# Editing a minibinder against a ribosomal protein acetyltransferase

The target is [ribosomal protein bS18]-alanine N-acetyltransferase from Sulfurimonas lithotrophica.

Target sequence: MIIKKAQKTDVKALVKLENETFSDANFPLSRESFYYHIKRNLLLVVYDDKFELLGYALALIHRKKAKLYSLCIQKSYRGSGIAKKLMEQLFYSLNQLNFKIIILEVRQDNYGAINFYKKLGFKQLAISLSFYKDGSNALIMERKIVN

Starting binder sequence: QTKEVEIVFFFEVDRLIDLLPRSKNKEVKEAVKKLDKILDEADENDGYVSEEDYKTLLYLYETVLKPEI

Every structure and binding outcome here comes from prediction, and none has been measured in an experiment.

## E4K and D14E

What happens when the starting binder, our first baseline, takes E4K in its first strand and D14E in helix 1? The variant is predicted to bind worse. In the baseline, binder D14 forms salt bridges with target R63 and K67, while E4 has no lasting contact. The variant cannot be placed reliably on the target, so its contacts explain nothing and neither edit can be singled out. Both are dropped.

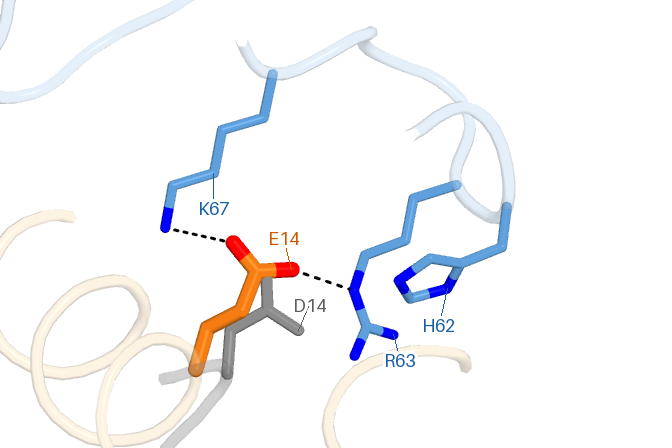
D14E is shown near target H62, R63 and K67, with the old side chain gray, the new one orange and target residues blue. The close-ups each come from a single predicted structure, whose polar contacts are dashed; some don't hold up in repeat predictions, and the text doesn't count them.

## R15H

How does the binder fare with R15H in helix 1? Predicted binding is about the same. Binder R15 rests against target F131, but the position of the histidine variant is uncertain, so we cannot tell whether the shorter side chain keeps that contact. The baseline stays.

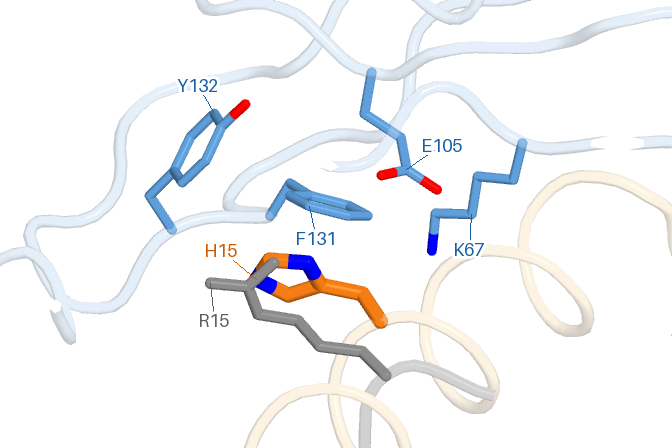
R15H is shown with target K67, E105, F131 and Y132.

## F11Y, E12K and L19Y

What do F11Y, E12K and L19Y, all in helix 1, do together? They make a better predicted binder. Binder Y11 lies against target I103 and I140, as the phenylalanine did. Binder E12 had no steady partner, whereas K12 hydrogen-bonds to the backbone of target L129 and leans on F131. Binder L19 only grazed target Y69, but Y19 meets both Y69 and F27.

The new contacts at positions 12 and 19 plausibly help, although the credit cannot be divided. All three edits enter the baseline.

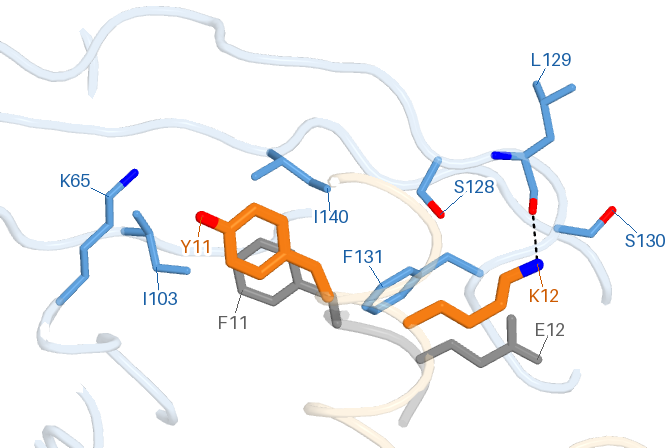
F11Y and E12K are shown with target I103, L129, F131 and I140.

## D14E, R15H and D43S

Where does the design stand with D14E and R15H in helix 1 and D43S in helix 2? It comes out roughly level in the prediction. Binder E14 keeps the salt bridges to target R63 and K67 but lies near the like-charged E105. Binder H15 stays against target F131 and replaces the arginine's salt bridge to E105 with a hydrogen bond.

Binder S43 still touches target R63 but loses the aspartate's contact with K64, including a backbone hydrogen bond. Binder K12 also loses its bond to target L129. These interactions seem to have some slack, and the edits are not kept.

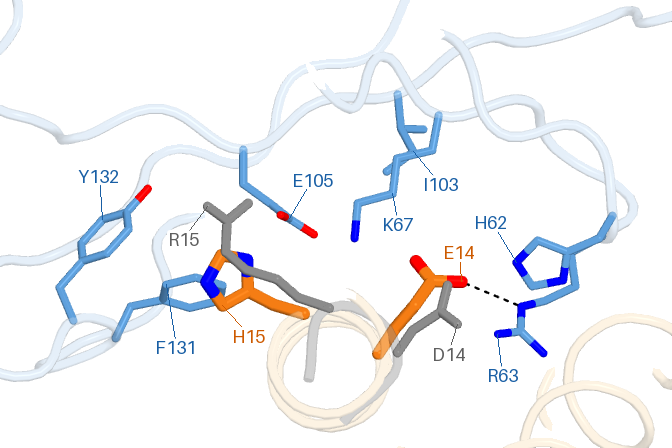
R15H and D14E are shown with target R63, K67, E105 and F131.

## D36T, D40E and E44A

How does helix 2 respond to D36T, D40E and E44A? The variant is a far poorer predicted binder. In the baseline, binder D36 and D40 both form salt bridges with target R63, and E44 just brushes K64. No dependable binding geometry emerges for the variant. Removing the charge at position 36 while lengthening the acid at 40 may disturb the hold on that arginine, but the edits are not tested separately. All are discarded.

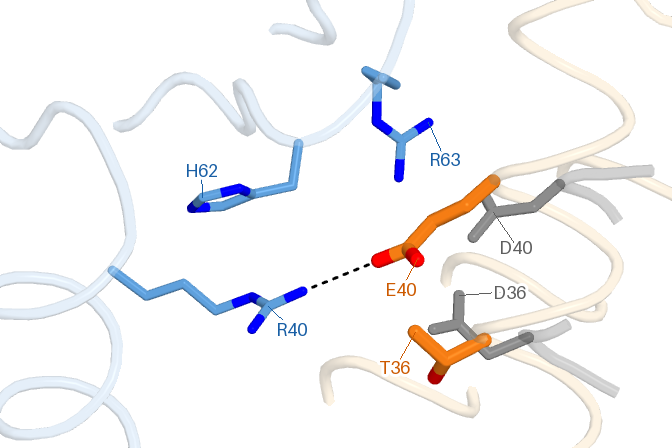
D40E and D36T are shown near target R40, H62 and R63.

## D18W

What follows when D18W puts a large aromatic ring on helix 1? Predicted binding hardly moves. Binder D18 touches target L60 and Y69 and forms a salt bridge with K67. Tryptophan gives up the bridge, keeps the other contacts and reaches target Y36, H37 and H62.

Meanwhile, binder R15 sits near the like-charged target K67, and binder K12 loses its bond to target L129. The added surface may simply offset the polar losses. D18 stays.

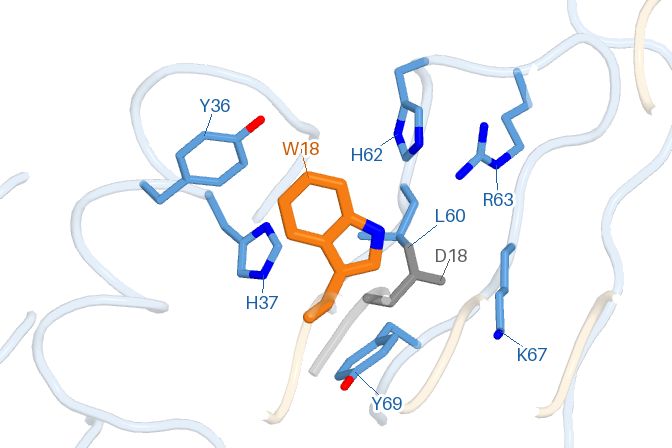
D18W is shown with target Y36, H37, L60, H62, K67 and Y69.

## D40N

What is the effect of D40N, which swaps an acid for its amide in helix 2? The variant is expected to leave affinity essentially unchanged. The salt bridge from binder D40 to target R63 becomes a hydrogen bond, suggesting that this position need not be charged. The edit is not carried forward.

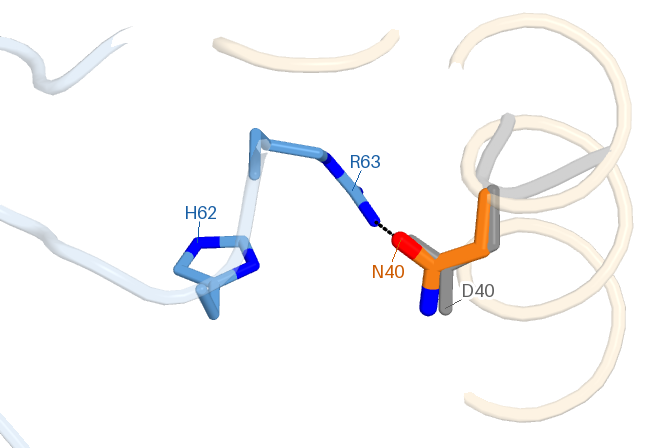
D40N is shown beside target H62 and R63.

## Y19F and D36E

What comes of pairing Y19F in helix 1 with D36E in helix 2? The pair falls far behind in the prediction. Baseline Y19 sits against target F27 and Y69, and baseline D36 forms a salt bridge with target R63.

Both edits look mild, removing a hydroxyl and lengthening an acid, yet the model finds no convincing placement for the variant. Position 36 has now changed in two large setbacks, which suggests that the aspartate's reach matters, though Y19F could be responsible here. Neither edit is kept.

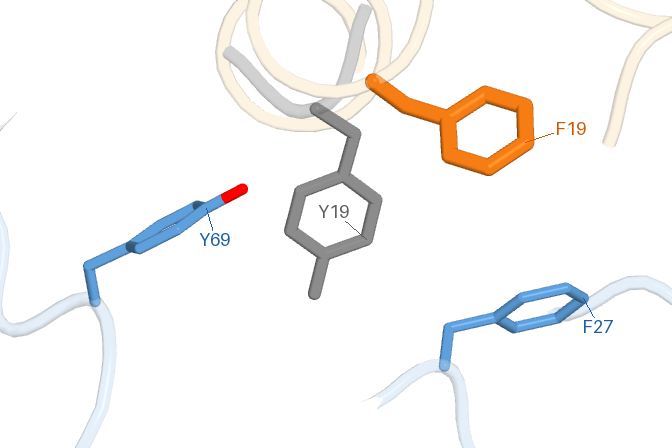
Y19F is shown with target F27 and Y69.

## L39K

What does L39K in helix 2 do on its own? It is expected to reduce affinity sharply. Binder L39 makes only glancing contact with target R63, which does not explain so large an effect, and the variant's pose is unresolved. Lysine might repel that arginine at this spot, or the leucine might support the binder's own fold. L39 remains.

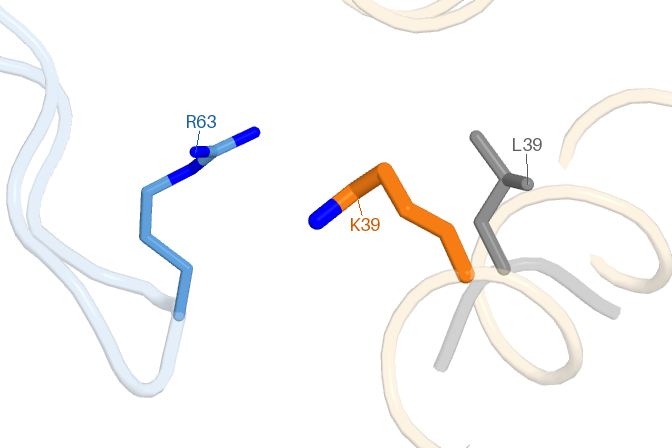
L39K is shown next to target R63.

## D40R

How does the charge reversal D40R in helix 2 turn out? The variant is predicted to bind about as well as the baseline. Binder R40 loses the salt bridge to target R63 and puts a positive charge near it. Together with D40N, this suggests that the bridge contributes little, however attractive it looks. The baseline keeps D40.

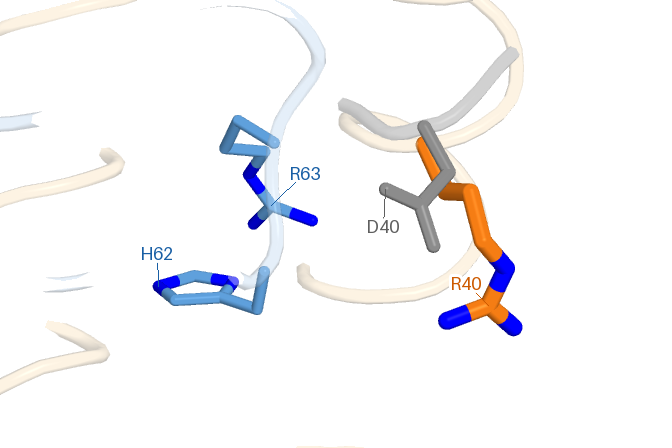
D40R is shown beside target H62 and R63.

## F10N and K12R

What happens with F10N and K12R in helix 1? Predicted binding is much worse. Binder F10 lies against target R63, while binder K12 touches target F131 and hydrogen-bonds to the L129 backbone. The variant has no trustworthy pose. Asparagine removes a broad nonpolar surface, and arginine's bulkier tip may fit differently from lysine's, so either could be the cause. Both are set aside.

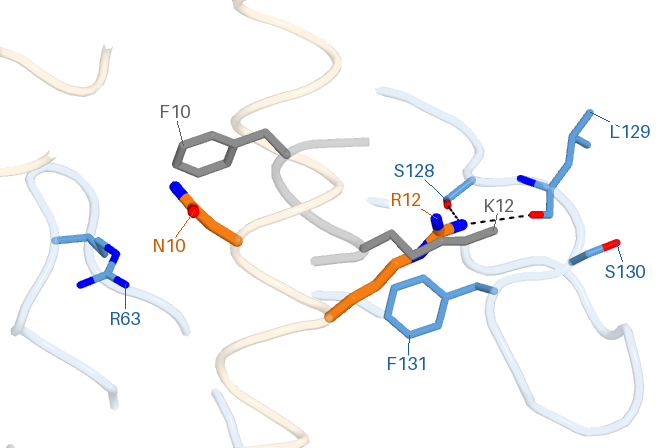
K12R and F10N are shown with target R63, L129, S130 and F131.

## R15H and R22T

How does R15H fare alongside R22T, in the loop after helix 1? The prediction is close to a tie. Binder H15 keeps its contact with target F131 but loses the salt bridge to E105. Binder R22 only skimmed target S33 and Y36, whereas T22 settles against E32 and Y36 and hydrogen-bonds to S33. Binder P21 also meets target Y36. A gain in the loop could be masking a loss at position 15, but that is unproven. The baseline is unchanged.

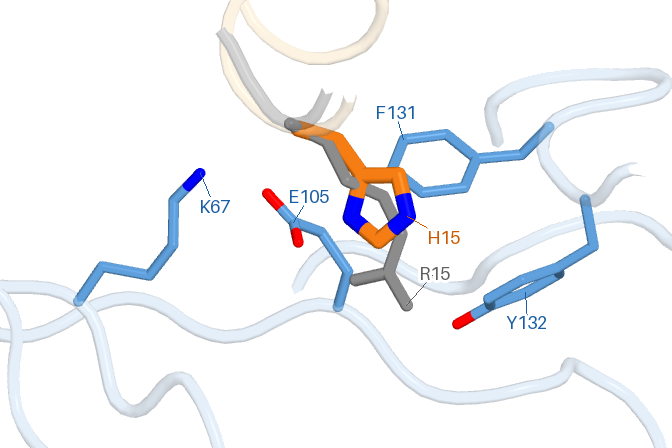
R15H is shown with target K67, E105, F131 and Y132.

## V8A

What does trimming a helix 1 side chain with V8A do? It yields a far better predicted binder. Binder V8 rests against target S128, and A8 keeps that contact while adding a backbone hydrogen bond to the same residue. The smaller side chain probably lets the helix approach the target strand more closely, and alanine also suits a helix better than the branched valine.

Elsewhere, binder R22 gains contact with target S33, and binder D14 comes near the like-charged target E105. V8A joins the baseline.

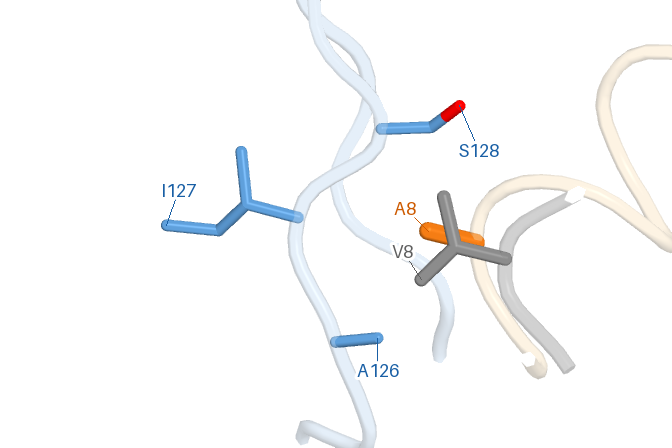
V8A is shown against target A126, I127 and S128.

## K12E and D40Q

What is the result of K12E in helix 1 with D40Q in helix 2? The variant is predicted to bind far worse. The edits replace the lysine that engages target L129 and F131 and the aspartate that pairs with target R63, and the resulting complex is too uncertain to read. Since binder position 40 tolerates asparagine and arginine, K12E is the likelier cause. Neither edit is retained.

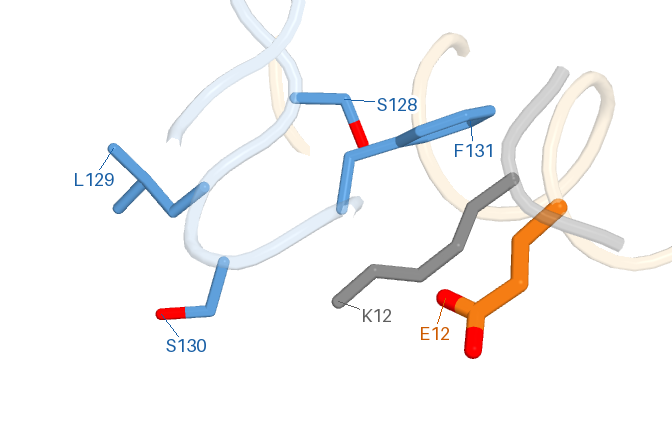
K12E is shown with target S128, L129, S130 and F131.

## P21A and R22V

What do P21A and R22V do where helix 1 gives way to the loop? Together they are expected to enhance affinity greatly. Binder P21 has no consistent contact in the baseline, but A21 lies against target Y36. Binder V22 gives up the arginine's contact and hydrogen bond with target S33, stays against E32 and adds Y36. The binder's last residue, I69, also reaches target F27.

Small nonpolar side chains seem to suit the tyrosine ring, and removing proline may let the helix end adjust. The two effects cannot be separated, and both edits enter the baseline.

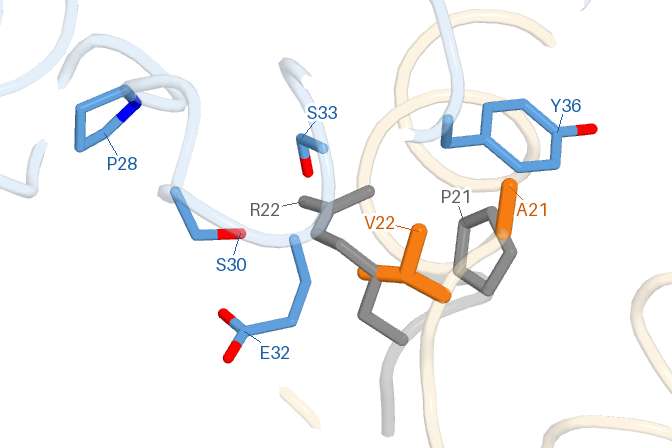
R22V and P21A are shown with target E32, S33 and Y36.

## R15H

What does R15H in helix 1 do on this baseline? The variant comes out behind in the prediction. Binder R15 now touches target F27, Y69 and F131, hydrogen-bonds to the Y69 backbone and forms a salt bridge with E105, despite lying near the positive K67. Histidine keeps the aromatic contacts but loses both polar links, and a new hydrogen bond from binder K12 to the target S130 backbone does not appear to compensate.

Earlier variants with R15H show little change, so the arginine's value probably depends on this more developed fit. R15 stays.

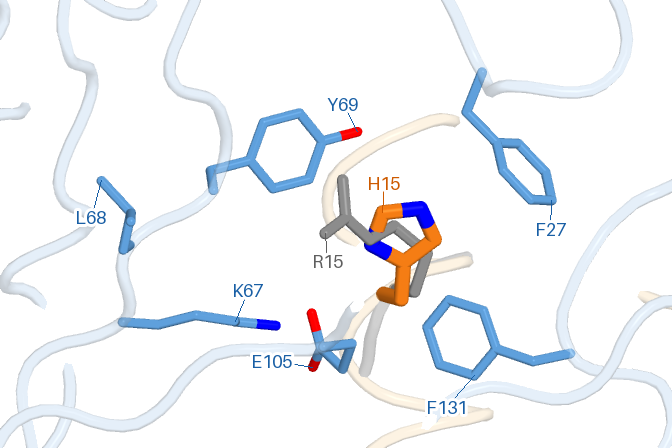
R15H is shown with target F27, K67, Y69, E105 and F131.

## The resulting design

The best design overall carries V8A, F11Y, E12K, L19Y, P21A and R22V. It is predicted to bind far better than the starting binder, with a confidently modelled interface.

Its sequence: QTKEVEIAFFYKVDRLIDYLAVSKNKEVKEAVKKLDKILDEADENDGYVSEEDYKTLLYLYETVLKPEI

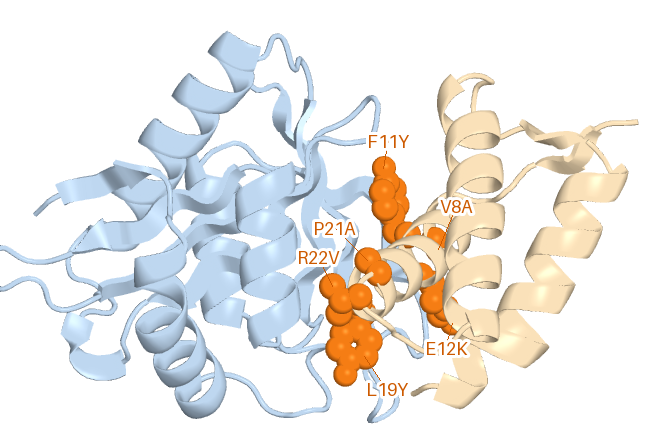
The whole final complex is shown with the target pale blue, the binder pale orange and the side chains that differ from the start as orange spheres.

## What this target wants from a binder

The predictions favor an interface carried mainly by helix 1. Binder position 8 does best with a small side chain against target S128, the clearest gain from a single edit. The best design has an aromatic ring at 11 against target I103 and I140, lysine at 12 beside L129 and F131, and tyrosine at 19 against F27 and K133. Small nonpolar residues at 21 and 22 cover target Y36. In that setting, arginine is favored over histidine at 15, where it reaches target E105 and the Y69 backbone.

Around target R63 and K67, the predictions favor keeping an acid at binder position 14, aspartate at 36 and leucine at 39. Position 40 is permissive, and tryptophan at 18 brings no net gain. Avoid lysine at 39, and be wary of replacing binder F10, K12, Y19 or D36, although the evidence for those four comes only from combined edits.